# A minibinder for a bacterial DUF1330 protein

The target is a bacterial DUF1330 domain-containing protein, possibly a single domain of it. Its site spans a helix, neighbouring strands and the surrounding loops.

Target sequence: MQYSVEVFINLYGSGEGLPTTTQWETLLKGDMNSPLTVVNFFKLKDRADTTLTNGKEMTGSEAFATYAETSVPKVSEVGGHFLLRGTVEGNLIGNDSTQWDIIAIGQYPQREYFLKLFKDDEYQKAFKFRRAALEKQNVFLINAM

Starting binder, 63 residues: SRRRSRRAALALLFFANDEDLRRFLRSGKGGSASSLYEYLRKRGYSEEEAEAAVLFYFFFRAP

The two are predicted to dock like this:
Amino acid sequence: MQYSVEVFINLYGSGEGLPTTTQWETLLKGDMNSPLTVVNFFKLKDRADTTLTNGKEMTGSEAFATYAETSVPKVSEVGGHFLLRGTVEGNLIGNDSTQWDIIAIGQYPQREYFLKLFKDDEYQKAFKFRRAALEKQNVFLINAM
Amino acid sequence: SRRRSRRAALALLFFANDEDLRRFLRSGKGGSASSLYEYLRKRGYSEEEAEAAVLFYFFFRAP
């Protein structure tokens, strides 16, 4: 099967910075032809995890930009686009918004286009730099209204 | 993280006013995040400024 939990676990593995089995299941249960919006909250490390940068010393921002060098063009290539990309200046209400550095919102006319992104060989290679760069993240799947 | 957020907006002004940086980018030598980062550090930009610049160029500026 072209899209399955087993396929994606084989491509990406398991662990920190990667979807769990249940999270892959949630993505795959949705209608492949329906629009999907994806909201990302990112917190960058000061220093990237060198086990994921081929041993190269990099700041978290440098590693994230290395991921973006490949990933941003690939989003457009699979038919997606960004609704918003911004730095977090702080929260108006609540206690935790200063924990995040970047919010990014991508939109795909079809859910399958997001799956094609994960299946791209160059995207897979670049994804290790995203993992190296992030202290934490939340990635939400949103029904486009 | 608060420091990064506040500094990102200020770094954008350096792109607008640095003709040598624009020439470097047009030359193709700054086609990677690492090469642009190292170039900016050698030009005397701080780590925070260079970080903001590479994020802007590769993540925020791109379509």

All structures and binding outcomes here are computed, and none has been checked by experiment. Each variant makes substitutions in the reference, the best binder so far, and is compared with it.

## Binder helices facing the target's helix and strands

Problem: Should S5A be considered a predicted downgrade from the reference?

Solution: No, it is essentially a lateral move. Binder S5, in helix 1, hydrogen-bonds to the backbone of target V88. Alanine lacks the hydroxyl and keeps no lasting contact, which suggests that this bond contributes little. The starting design remains the reference.

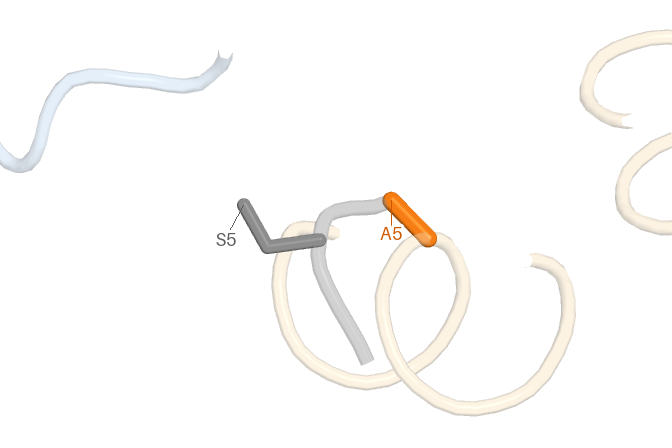
S5A with the old binder overlaid on the new pose, the old side chain gray and the new one orange; target residues, blue elsewhere, are too distant to draw. Here and below, any dashes link polar atoms that lie close in one sampled model; the text follows the consensus of the predictions, so the two can differ.

Problem: In which direction does S32T push predicted binding?

Solution: Nowhere; it stays put. Serine and threonine both just graze target E69 from this binder loop, so the added methyl group seems to find nothing useful. S32 stays.

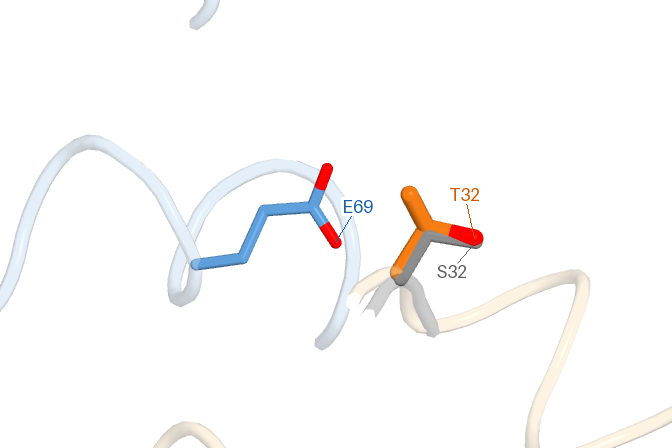
S32T beside target E69.

Problem: Do R4E, Y37E and E51Q together strengthen modelled binding?

Solution: No, predicted binding gets weaker. In helix 1, binder R4 forms salt bridges with target D46 and D101, whereas E4 puts negative charge beside D101. In helix 3, binder E37 lies against target E62 as the tyrosine did, but now pairs like charges. In helix 4, binder Q51 still touches target T59 and S61 but loses the hydrogen bond to T59.

Binder S1 gains a backbone hydrogen bond with target V88, which does not rescue the variant. Repulsion is a plausible cause, although no substitution is isolated. None is kept.

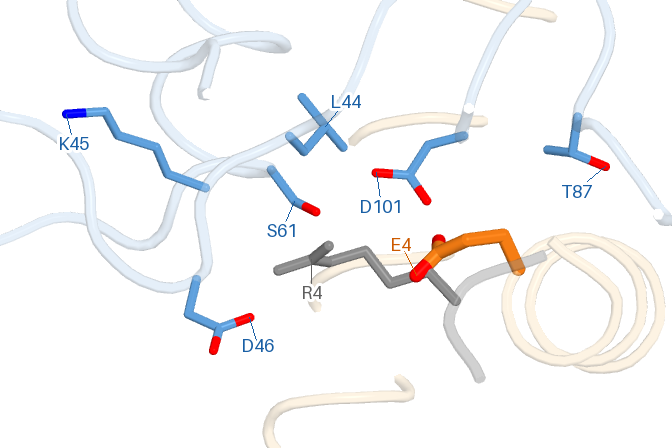
R4E among target L44, D46, T87 and D101.

Problem: True or false: F60P weakens predicted binding.

Solution: True, and by a large margin. Binder F60, in helix 4, covers target strand residues R85, G86, T87 and I102. With proline, the binder cannot be placed reliably. Proline removes the aromatic ring and can disrupt a helix, and either effect could be responsible. F60 stays.

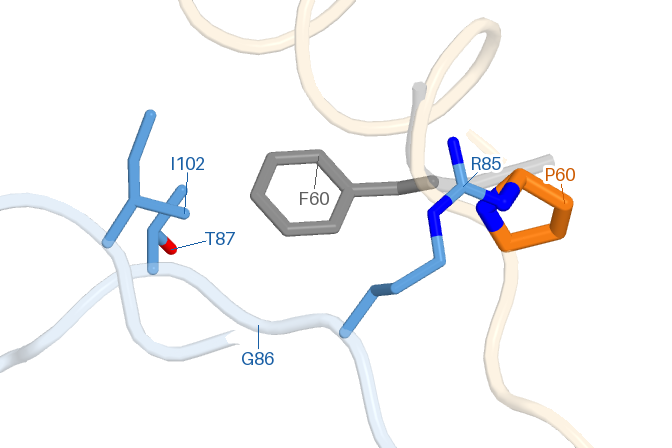
F60P with target R85, G86, T87 and I102.

Problem: Is A8N likely to hurt the interaction?

Solution: No, the modelled interaction stays about the same. Binder A8, in helix 1, only brushes target T87, and the polar asparagine settles into no contact. There is apparently little to lose, and the reference is unchanged.

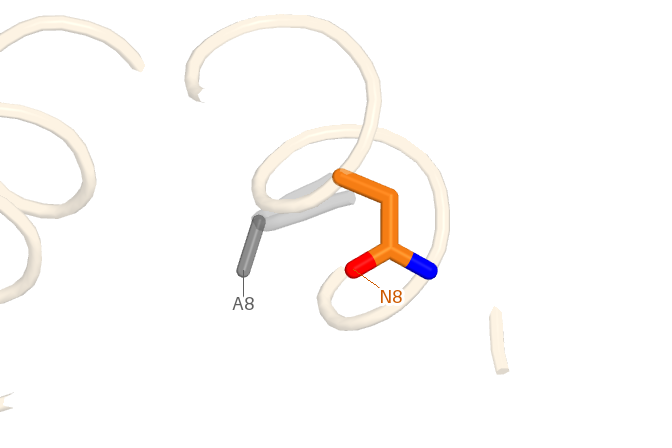
A8N with the old binder overlaid on the new pose and no target residue near enough to draw.

Problem: Does E51T count as a downgrade in the predictions?

Solution: Yes, a large one. Binder T51 still rests against target T59 and S61, but the glutamate's hydrogen bond to T59 disappears, as does the bond from binder S5 to target V88. Threonine branches close to the backbone, which may suit helix 4 poorly or misdirect its hydroxyl. E51 stays.

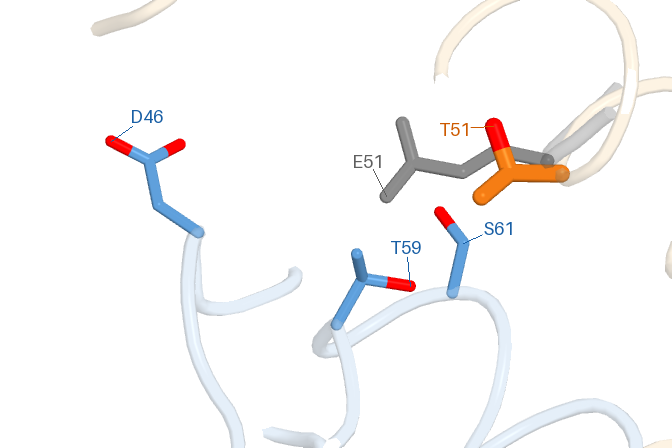
E51T near target D46, T59 and S61.

Problem: Which way do G31K, A33K and F60V together move predicted binding?

Solution: Sharply downward. In the reference, binder loop residue G31 skims target E69, while binder A33, in helix 3, nestles against target A65 and T66 and bonds to E69 through its backbone. The variant has no dependable pose. Lysine may crowd the target helix, and valine may be too small for the strand surface that binder F60 covers, but these effects cannot be separated. All are discarded.

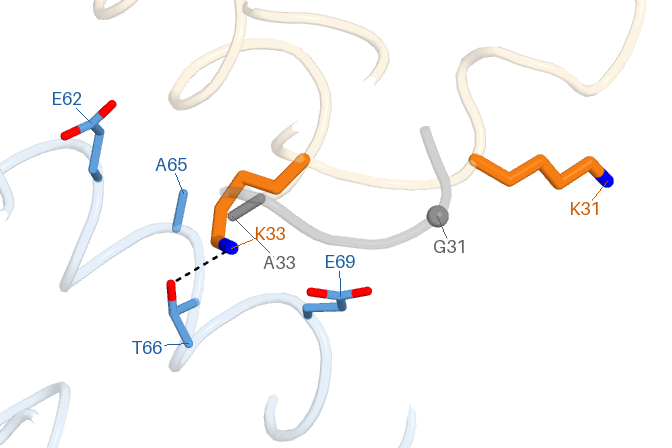
A33K and G31K with target E62, A65, T66 and E69.

## Along binder helix 1

Problem: Does R4K strengthen computed binding?

Solution: No, it stays about the same. Lysine preserves the positive charge, yet loses the arginine's contact with target L44 and its salt bridges to target D46 and D101. The bond from binder S5 to target V88 also goes. These interactions therefore seem to bring little net benefit. The reference keeps R4.

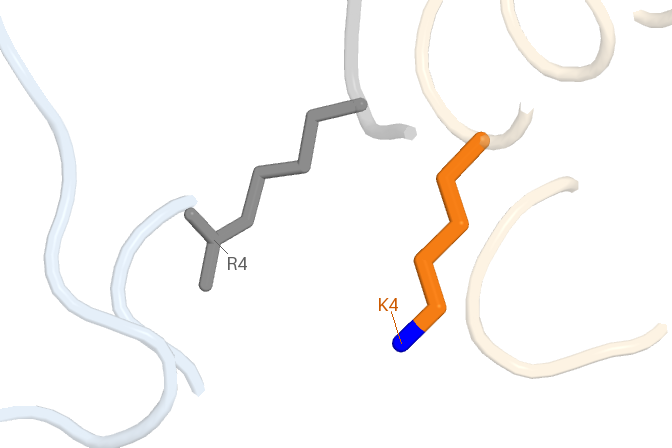
R4K with the old binder superimposed on the new pose and no target residue within drawing range.

Problem: True or false: L12K is expected to make a weaker binder.

Solution: False; predicted binding barely shifts. Neither leucine nor lysine holds a contact with the target from this helix 1 position, which may be why the charge is tolerated. L12 stays.

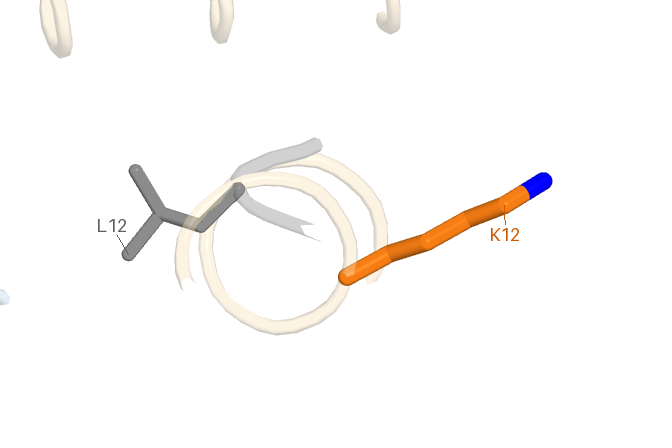
L12K with the old binder laid over the new pose and no target residue close enough to show.

## Binder helix 4 and its surroundings

Problem: Is L55F likely to harm the interaction?

Solution: Yes, it is predicted to hurt badly. Binder L55 fits against S61, F64 and A65 on the target helix, and with phenylalanine no trustworthy pose emerges. Both side chains are hydrophobic, so the likely difficulty is fitting a larger, rigid ring into that space. L55 stays.

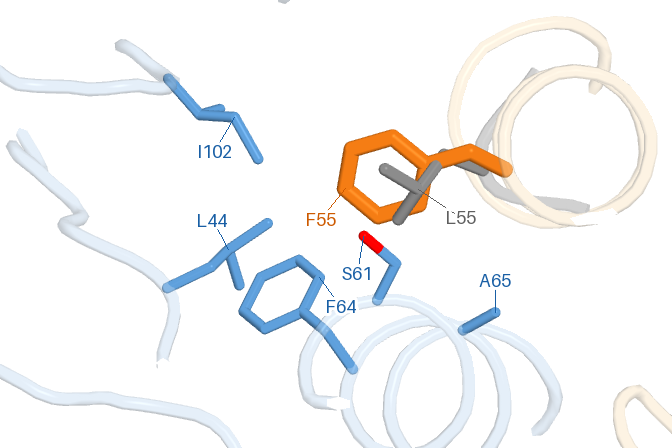
L55F among target L44, S61, F64, A65 and I102.

Problem: Is F58R a predicted step down from the reference?

Solution: Yes, a steep one. Binder F58 lies against target E69. Arginine might seem a natural partner for that acid, but the variant finds no reliable placement. The ring may be covering the glutamate's nonpolar stem or supporting the binder's fold, jobs that a flexible, charged side chain does poorly. F58 stays.

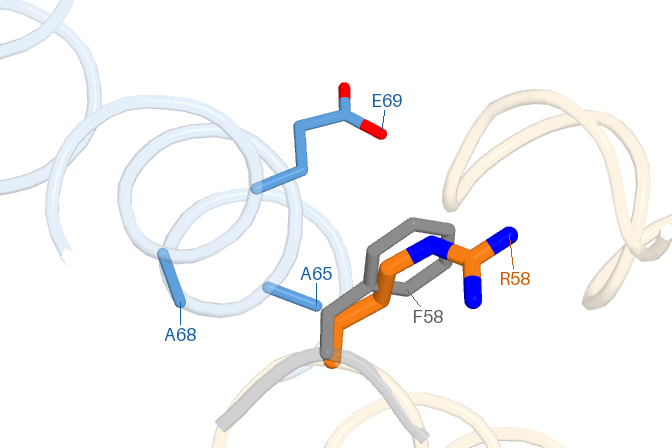
F58R facing target A65, A68 and E69.

Problem: In which direction do A8I, E51S and A62T together push modelled binding?

Solution: Upward. Binder I8 rests against target T87, which alanine hardly reached. Binder S51 gives up the glutamate's packing with target T59 and S61 but preserves the hydrogen bond to T59. Binder loop residue 62 loses its backbone bond to target R85.

Added nonpolar contact at position 8 may help, and serine retains a bond that glutamine and threonine both lost. No single substitution can take the credit, however. All three carry forward into the new reference.

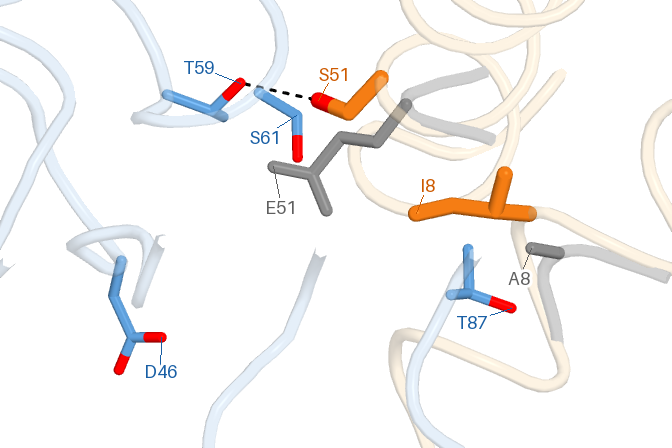
E51S and A8I with target D46, T59, S61 and T87.

## Around the target's acidic residues

Problem: Does R4F strengthen predicted binding?

Solution: Yes, it does. Binder R4 touches target L44 and D101, bonds to the L44 backbone and forms salt bridges with target D46 and D101. Phenylalanine gives up the polar links and spreads across target L44, T87, D101 and I102.

Nearby, binder S1 gains backbone hydrogen bonds with target V88 and W100, and binder S5 trades its bond to target V88 for contact with target E89. Binder F59 loses touch with target F82. Since R4K shed the salt bridges at little cost, a reasonable inference is that this patch rewards nonpolar coverage more than charge pairing. F4 joins the reference.

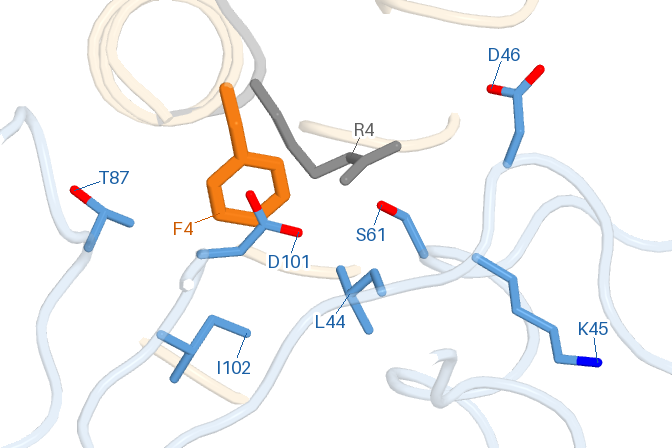
R4F among target L44, D46, T87, D101 and I102.

Problem: True or false: Y37V makes the design a weaker binder in the predictions.

Solution: False, it is predicted to bind more strongly. Binder V37 touches target E62, just as tyrosine did. Elsewhere, binder S1 gains a hydrogen bond to target D101, binder S51 settles against target T59, and binder F59 regains target F82. Binder S34 loses hydrogen bonds to target K56 and E62.

A smaller, uncharged side chain may let the binder seat better, although the local contact alone does not explain the gain. V37 carries forward.

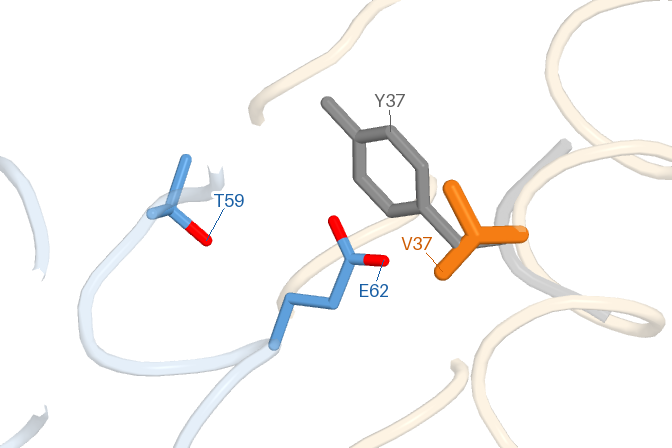
Y37V near target T59 and E62.

## Binder helix 2 and the following loop

Problem: Should we expect L21I to hurt the interaction?

Solution: Yes, it likely hurts, according to the prediction. Neither residue keeps a target contact from helix 2, and binder T62 even gains a backbone bond to target R85. The contacts do not explain the decline; altered packing within the binder is one possibility. L21 stays.

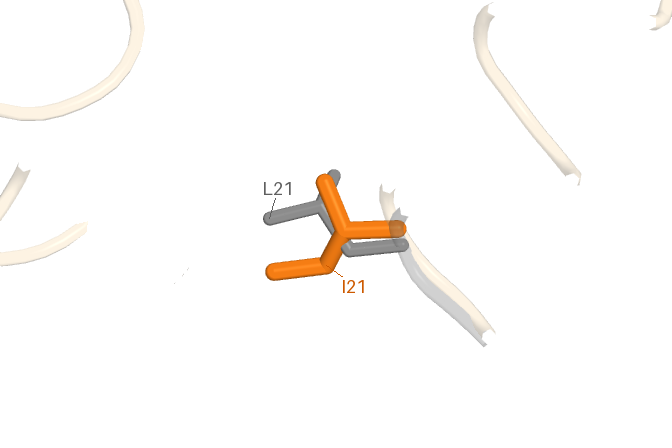
L21I, with no target residue near enough to draw.

Problem: Should K29P be rated a predicted downgrade?

Solution: Yes, a severe one. Neither residue engages the target steadily from this binder loop, so the contacts offer no explanation. Proline restricts the backbone and might distort the connection between helices 2 and 3. K29 stays.

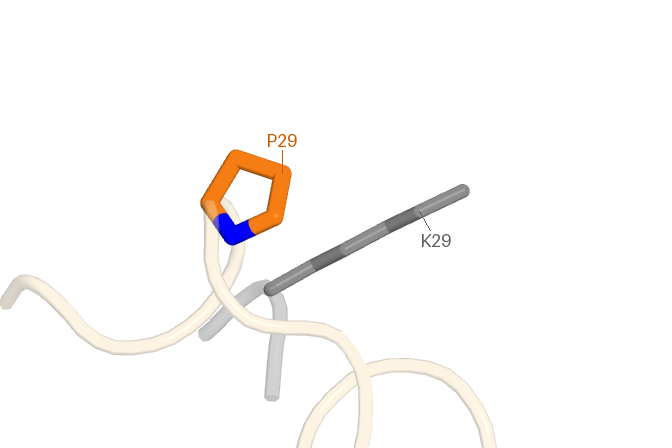
K29P, with no target residue in drawing range.

Problem: Which way does R26A shift computed binding?

Solution: Neither way, to any real extent. Arginine and alanine both lack a lasting target contact from helix 2, so the long, charged side chain appears dispensable. The reference keeps R26.

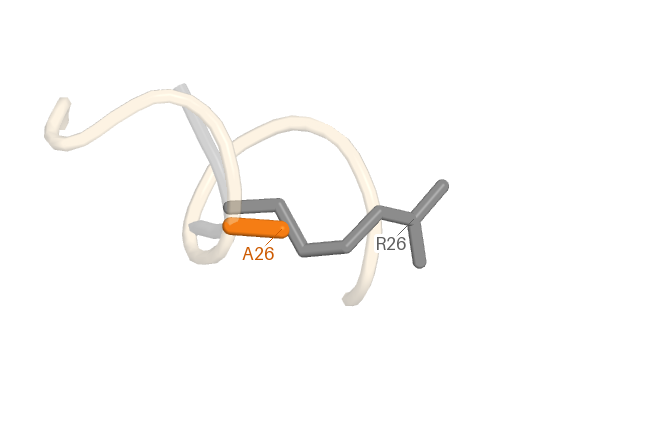
R26A, with no target residue close enough to appear.

## The whole interface

The best design carries R4F, A8I, Y37V, E51S and A62T. It is predicted to bind far better than the starting design, and its interface is modelled with confidence.

Final sequence: SRRFSRRIALALLFFANDEDLRRFLRSGKGGSASSLVEYLRKRGYSEEEASAAVLFYFFFRTP

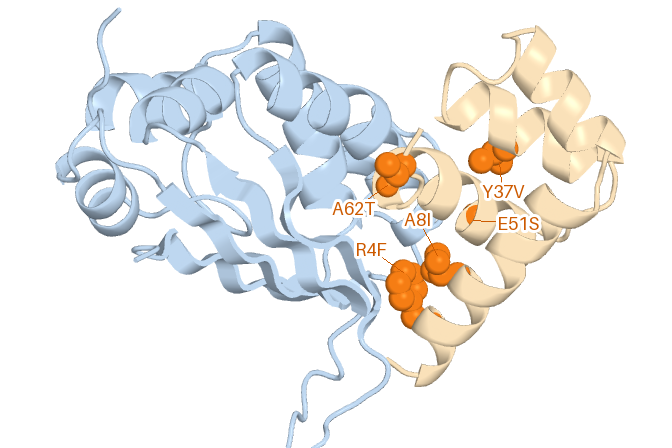
The final complex, with the target pale blue, the binder pale orange and side chains that differ from the start shown as orange spheres.

The predictions favor a hydrophobic face on binder helix 4. Binder V54, L55 and F58 meet the target helix, binder F60 covers the strands, and binder F59 spans both. Leucine at 55 and phenylalanine at 58 and 60 fare far better than the replacements tried, while the roles of V54 and F59 rest on contacts alone.

Around this core, they favor an aromatic ring at binder position 4, over target L44, T87 and I102, and a compact, neutral residue at position 37. Isoleucine at 8 and a serine at 51 that bonds to target T59 are supported only as part of a combined change, as is keeping position 33 small.

The predictions argue against threonine at binder position 51, proline at 29 or 60, a bulky ring at 55 and arginine at 58. Less certainly, they disfavor acidic side chains facing target D101 and E62. Positions away from the target also need care, since even the conservative L21I weakens predicted binding.